# Substitution by substitution: a minibinder for an archaeal CYTH domain

The target is a CYTH domain-containing protein from Archaea.

Target sequence: MSKIEVETRSFLSDEEYARLVSFMESDAEHVKDDEQETVYFSGDKDLRVQKNSTGAKIILKGGKIHDIHREEKEVSFKKDDFEKMESILVGTGLEVEIRWFRKRKEFKWMGAKVCLDKTRGYGNIIEIEIMCDEDGVDDAREEVSLLMKGLKVSQTPKYVFDERFNYYKKNWKRLVD

Starting binder: NFEIFLKRLKGFLDYLDFLFEYFYFKVSRGQMTSEEDLEAFKEEFRQAFERFIEKVREDFKRSLQ

The predicted pose of the binder on its target:
Amino acid sequence: MSKIEVETRSFLSDEEYARLVSFMESDAEHVKDDEQETVYFSGDKDLRVQKNSTGAKIILKGGKIHDIHREEKEVSFKKDDFEKMESILVGTGLEVEIRWFRKRKEFKWMGAKVCLDKTRGYGNIIEIEIMCDEDGVDDAREEVSLLMKGLKVSQTPKYVFDERFNYYKKNWKRLVD
Amino acid sequence: NFEIFLKRLKGFLDYLDFLFEYFYFKVSRGQMTSEEDLEAFKEEFRQAFERFIEKVREDFKRSLQ
């Protein structure tokens, strides 16, 4: 029995972010806060190294970056070895393509996972996610859309996210300064 | 002030509209299948009202200072 993630996301203004954090802290279950640094490496593979307050991991995602369903392989390691792992990979000839600095607040609201993110130089983002089986995908898509509407947030089309990501990829050193 | 109250009230009424719309969605898809589901939904309405009242009380208390 396969579980499928169905999600929607949108960029938020600073005002919208503050409103939604206040709403979720009042009206939802606050699950956790997390600060994460992620390094994306050059090449034809989606290879990443991440760390947060509790640990680090190296992740290889199969398929293309925008595919709906991507195979994932990951190995956890000590947070203190994050810089060493990065150095090892650079030592093999890979280059750091982008570096990502995300502060995430995670909530459970109306049965959904809601994440409110601040990503340095990129923007503020809400993500709403529910899990379903294959038969429930269309209903789940409608449900996350309805939840987003209930929070008075307009969905951001995928191509807008793709364009912002490409802009960040070309300019991140300046944007995160 | 009265404008702050009206803003609070509008926000509360908009949220209730959402809750009714969401409830009808869940029912129409056969996803309200247990008494626990119904009770959770009723709790959402009660909590929304309590939060509205608490915000109004805080605004009023602040205005007395």

Every structure and outcome here is computed, and none comes from a measurement.

## 1. Y15T + E44D

This mutant is predicted to weaken binding greatly. Tyr15, on the binder's first helix, lies against target Phe23 and Trp109 and hydrogen-bonds to the latter, while threonine holds no lasting contact. On the second helix, Asp44 only grazes target Met110, which Glu44 rests against. Both replacements are probably too short.

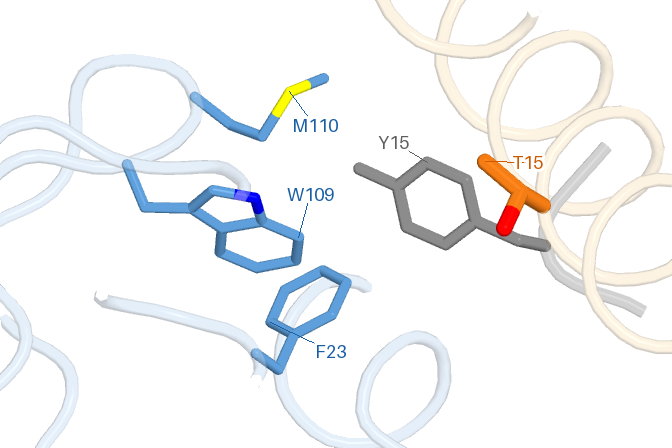
Y15T near target Phe23, Trp109 and Met110, with the old side chain gray, the new one orange and target residues blue. These views use one predicted model apiece and draw its polar contacts as dashes; only those that persist from model to model count as bonds in the text.

## 2. F18Y + R29E

The pair comes out far behind in the prediction, with no reliable placement on the target. On the first helix, Phe18 sits against target Trp109, Leu147 and Gly150, a greasy patch that may not welcome a hydroxyl. Arg29 forms salt bridges with target Asp139 and Glu142, which would be expected to repel glutamate.

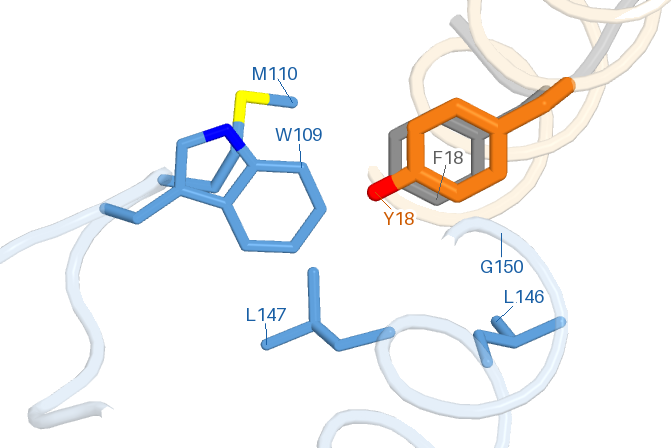
F18Y beside target Trp109, Met110, Leu146, Leu147 and Gly150.

## 3. D14R + Y22W

Predicted binding is about unchanged, and the starting binder remains the working design. On the first helix, Arg14 replaces a salt bridge to target Lys152 with a like-charge encounter. Trp22 keeps tyrosine's contacts with target Met110 and Leu146 and its hydrogen bond to Glu143, but loses Leu147 and the bond to Met110's backbone. Binder Lys26 settles against Glu143, perhaps compensating.

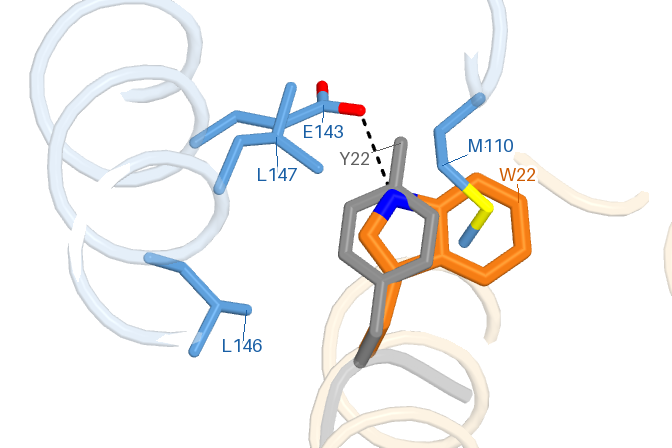
Y22W among target Met110, Glu143, Leu146 and Leu147.

## 4. Y22N + F25Y

These substitutions are predicted to weaken binding sharply, and the binder's position becomes uncertain. Asparagine is probably too small and polar to cover target Met110, Leu146 and Leu147 as Tyr22 does. A turn along the helix, Phe25 lies on target Glu142, Glu143 and Leu146; the effect of its new hydroxyl cannot be separated out.

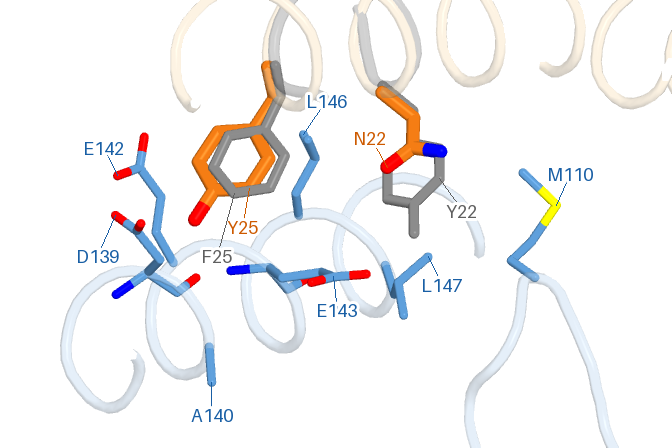
F25Y and Y22N laid onto the earlier design's pose, near target Met110, Glu142, Glu143, Leu146 and Leu147.

## 5. L19R + R29N

The prediction puts this mutant far behind, without a dependable binding mode. Neutral asparagine cannot reproduce Arg29's salt bridges to target Asp139 and Glu142. Leu19, on the first helix, only brushes target Met110, so a charge there may instead disturb the binder's own packing.

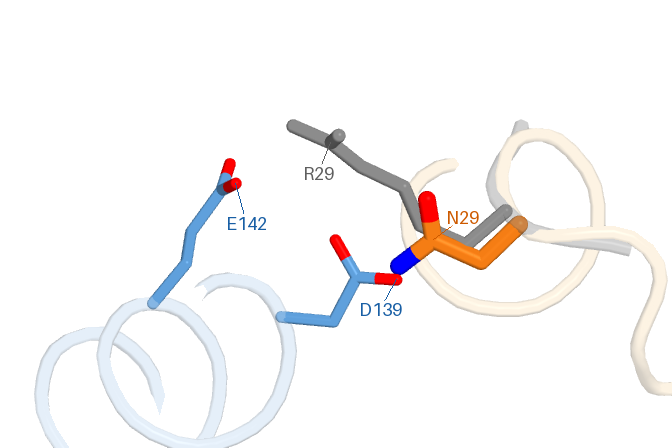
R29N opposite target Asp139 and Glu142.

## 6. D14E + L19K

Binding is predicted to weaken greatly. Glu14 preserves the salt bridge to target Lys152, and Lys19 skims target Met110 much as leucine does, although binder Glu44 loses its hold on that methionine. Such small contact changes do not explain the drop.

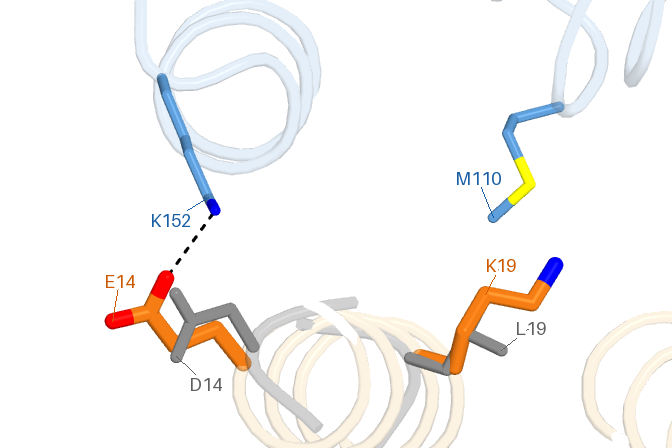
D14E and L19K with target Lys152 and Met110.

## 7. L19I + Y22I

The double isoleucine mutant comes out behind in the prediction. Ile19 gains contact with target Met110. Ile22 still covers target Met110, Leu146 and Leu147, but cannot make tyrosine's hydrogen bonds. Binder Asp14 and Glu21 also lose their salt bridges to target Lys152 and Lys149, and new contacts from binder Phe25 and Arg51 apparently do not make up the difference.

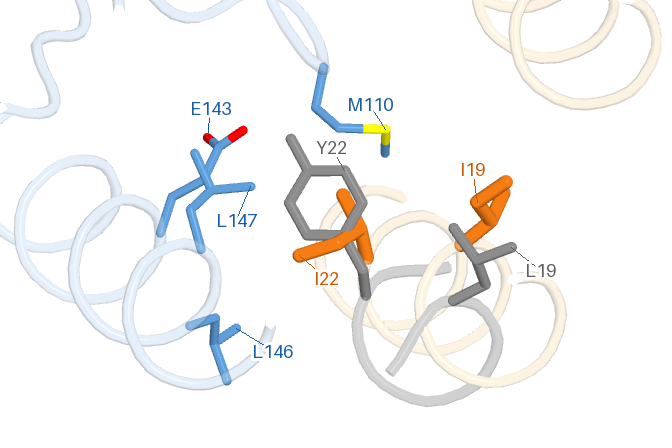
Y22I and L19I against target Met110, Glu143, Leu146 and Leu147.

## 8. F18W + K26H

The prediction is roughly level, so neither substitution is kept. Trp18 retains phenylalanine's contacts, spreads onto target Met110, Leu146 and Lys149, and hydrogen-bonds to Leu146's backbone. Farther along the helix, His26 trades lysine's salt bridge with target Glu143 for a hydrogen bond and packing. Losses elsewhere, including binder Asp14's salt bridge, may offset the larger ring.

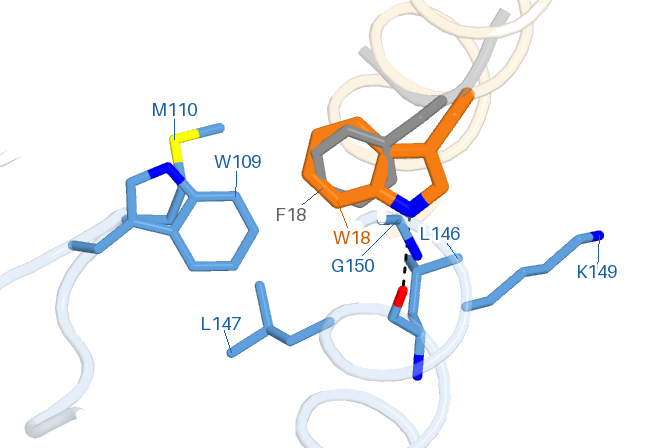
F18W with target Trp109, Met110, Leu146, Leu147, Lys149 and Gly150.

## 9. F25W + L38I

This pair is predicted to strengthen binding and becomes the working design. Trp25 keeps phenylalanine's contacts, extends to target Asp139 and hydrogen-bonds to Glu142, which loses its salt bridge with binder Arg29. A broad ring with an NH donor plausibly suits this acidic stretch of helix. Position 38, on the second helix, has no stable target contact before or after, so tryptophan is the likelier contributor, though it is not tested alone.

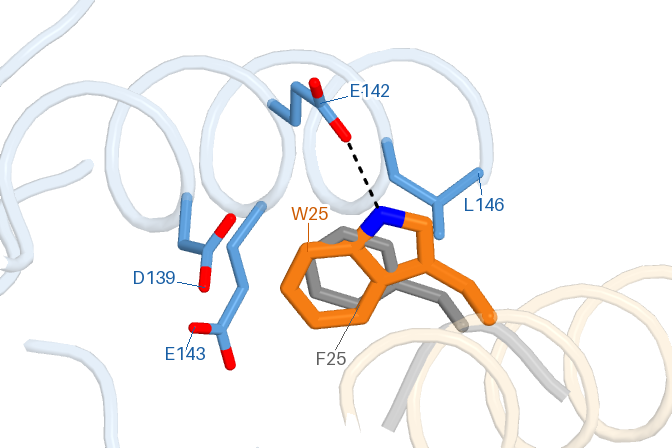
F25W over target Asp139, Glu142, Glu143 and Leu146.

## 10. Q47K + R51Y

These second-helix substitutions come out ahead in the prediction, and both join the working design. Tyr51 gives up arginine's salt bridge with target Asp27 to lie across Ser22, Phe23 and Ser26, hydrogen-bonding to Ser22. Lys47 bonds to the backbone of target Asp27, where glutamine had no persistent contact, and binder Lys55 now bonds to target Ser22. The gain may come from this broader grip as a whole.

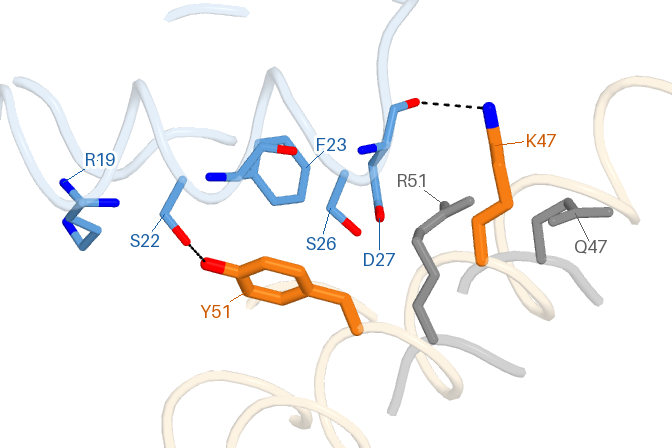
R51Y and Q47K along target Arg19, Ser22, Phe23, Ser26 and Asp27.

## 11. F18Y + W25H

Predicted binding falls far below that of the working design, and no trustworthy complex emerges. Histidine offers less surface than Trp25 to the target helix around Glu142 and Leu146. Tyr18 again brings a hydroxyl to the patch at target Trp109 and Leu147. Since the mutant containing Trp18 holds level, ring size alone seems an unlikely problem there.

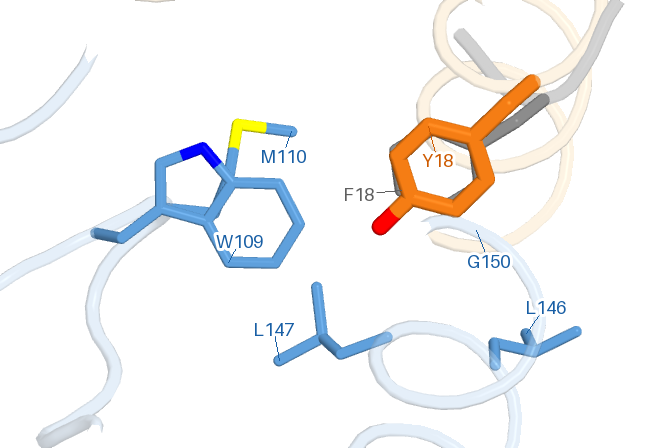
F18Y near target Trp109, Met110, Leu146, Leu147 and Gly150.

## 12. L19F + A48L

The bulkier pair is predicted to weaken binding severely. Phe19 engages target Met110, and Leu48 on the second helix reaches target Phe23, whereas alanine only grazes Asp27. However, binder Tyr15, Glu21 and Lys47 lose contacts with target Trp109, Leu146 and Asp27, respectively. The added bulk may push neighbors out of place.

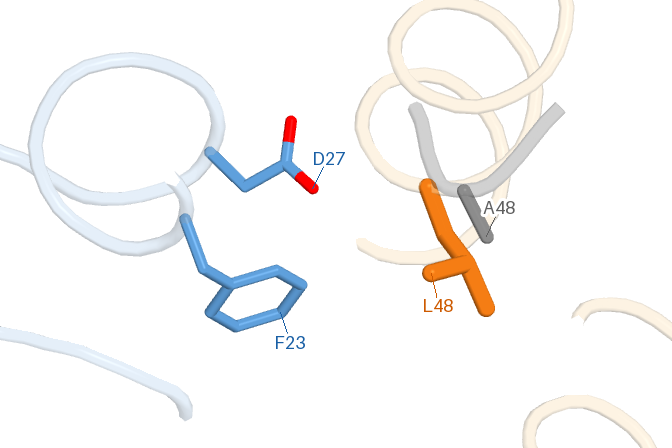
A48L beside target Phe23 and Asp27.

## 13. Y15E + Y51N

Replacing both tyrosines leaves the mutant far behind in the prediction. Glu15 abandons target Phe23 and Trp109 and puts a negative charge near Asp27. Asn51 hydrogen-bonds to target Asp27 and the backbone of Ser26, but no longer covers Ser22 or Phe23. Binder Lys47 and Lys55 lose their hydrogen bonds too. Small polar groups seem poor substitutes for these rings.

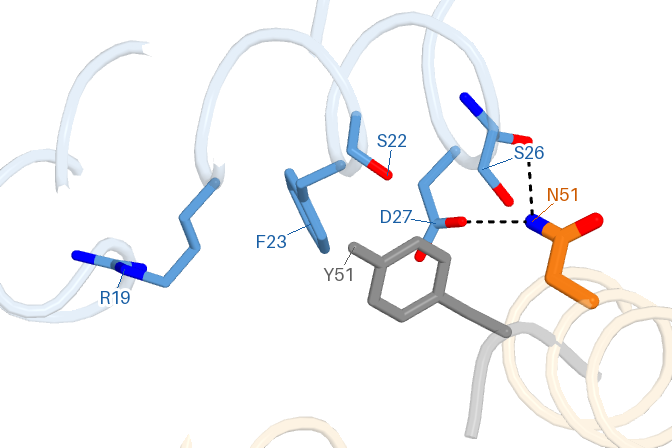
Y51N with target Arg19, Ser22, Phe23, Ser26 and Asp27.

## 14. W25F + K55E

This combination is predicted to weaken binding. Returning to Phe25 removes the contact with target Asp139 and the hydrogen bond to Glu142, though binder Arg29 regains its salt bridge there. On the second helix, Glu55 drops lysine's bond to target Ser22. The result fits a preference for Trp25, but either substitution could be responsible.

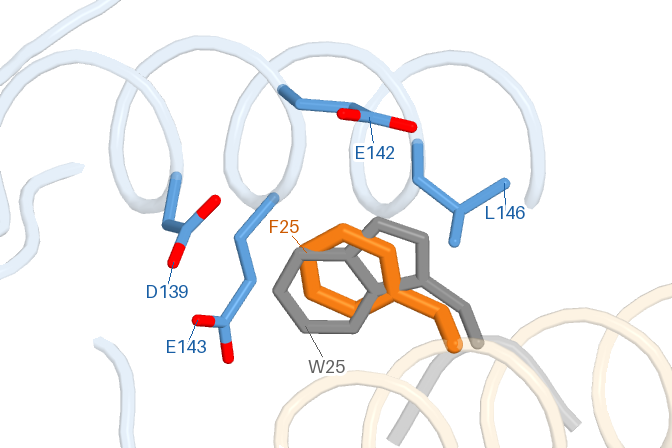
W25F against target Asp139, Glu142, Glu143 and Leu146.

## 15. Y22G + E44W

A large loss of binding is predicted, with no convincing placement of the binder. Glycine removes Tyr22's hydrophobic packing and its hydrogen bonds to target Met110 and Glu143, and it tends to destabilize helices. Trp44 may also crowd target Met110, which Glu44 already touches.

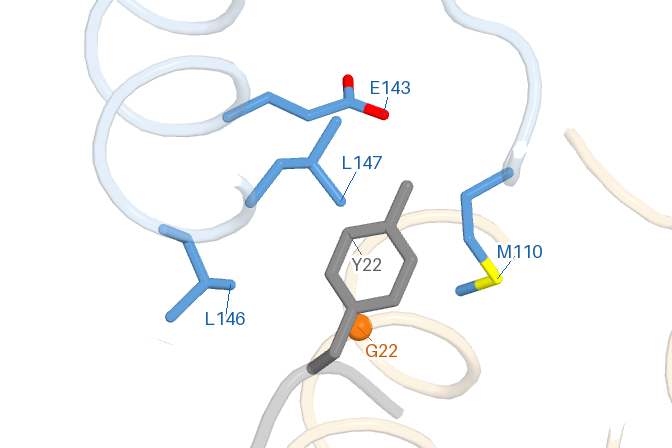
Y22G with target Met110, Glu143, Leu146 and Leu147.

## 16. L19E + K26Q

This mutant trails by a wide margin in the prediction. Glu19 rests on target Met110, Gln26 loses what is by now only a faint contact with target Glu143, and binder Tyr51 loses its bond to target Ser22. The contacts explain little, though every mutant replacing Leu19 has fallen behind, hinting at a role in the binder's fold.

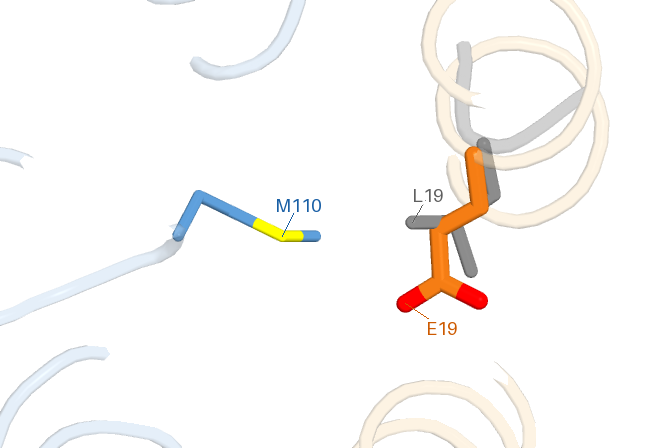
L19E next to target Met110.

## 17. W25I + K26R

Weaker binding is predicted for this pair. Of the target residues that Trp25 covers, Ile25 keeps only Leu146. Binder Arg26 and Arg29 form salt bridges with target Glu143 and Glu142, respectively, but charge pairing apparently cannot replace the broad ring.

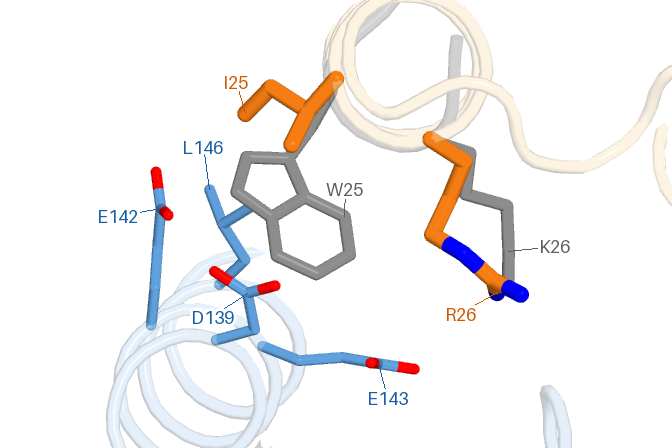
W25I facing target Asp139, Glu142, Glu143 and Leu146.

## 18. F18V + K47P

In the prediction these substitutions fall far behind, leaving the binding mode unresolved. Valine is probably too short to span target Trp109, Leu146, Leu147 and Gly150 as Phe18 does. Proline cannot supply Lys47's bond to the backbone of target Asp27, and may kink the second helix.

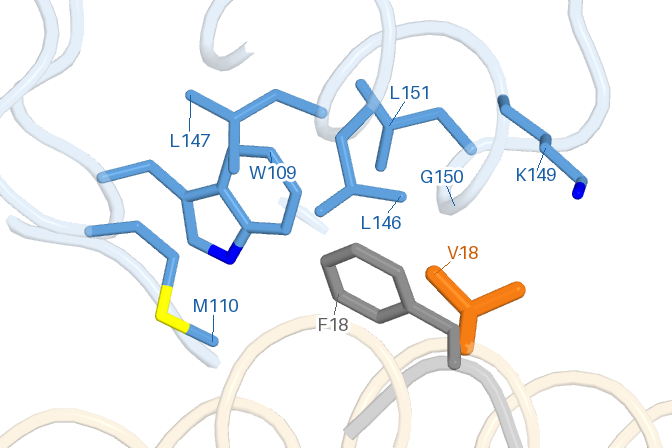
F18V laid onto the earlier design's pose, near target Trp109, Leu146, Leu147 and Gly150.

## The final design

The best design is mutant 10, carrying F25W + L38I + Q47K + R51Y. It is predicted to bind far more strongly than the starting binder, with a confidently modelled interface.

Final binder: NFEIFLKRLKGFLDYLDFLFEYFYWKVSRGQMTSEEDIEAFKEEFRKAFEYFIEKVREDFKRSLQ

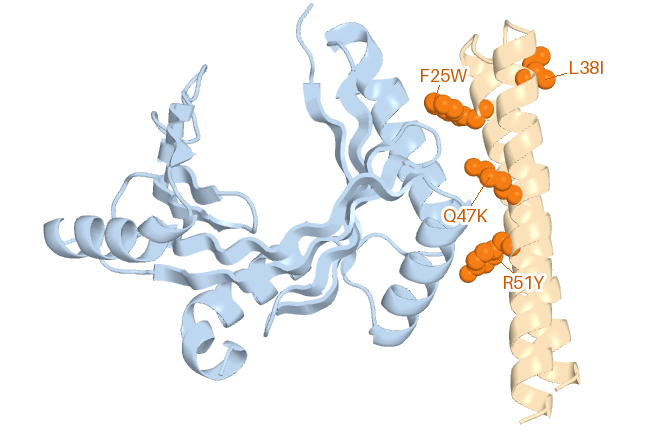
The final complex, with the target pale blue, the binder pale orange and the side chains that differ from the start as orange spheres.

## What this target wants

The predictions favor a row of aromatic side chains on the binder's first helix. Tyr15 covers target Phe23 and Trp109, and Phe18 fills the patch at Trp109 and Leu147. Tyr22 combines hydrophobic packing with hydrogen bonds to target Met110 and Glu143, while Trp25 lies along the acidic helix and bonds to Glu142. Tryptophan appears tolerable at binder positions 18 and 22.

Around that row, the favored design pairs binder Asp14, Glu21 and Arg29 with target Lys152, Lys149 and Asp139, although the Asp14 bridge seems dispensable. On the second helix, it sets Glu44 against target Met110 and uses Tyr51, flanked by Lys47 and Lys55, to grip the target from Ser22 to Asp27.

Because substitutions come in pairs, single-position lessons remain inferences. Still, the predictions argue against shrinking the binder's aromatics, placing tyrosine at 18, replacing Leu19, removing the positive charge at 29, or putting glycine or proline into the contact helices.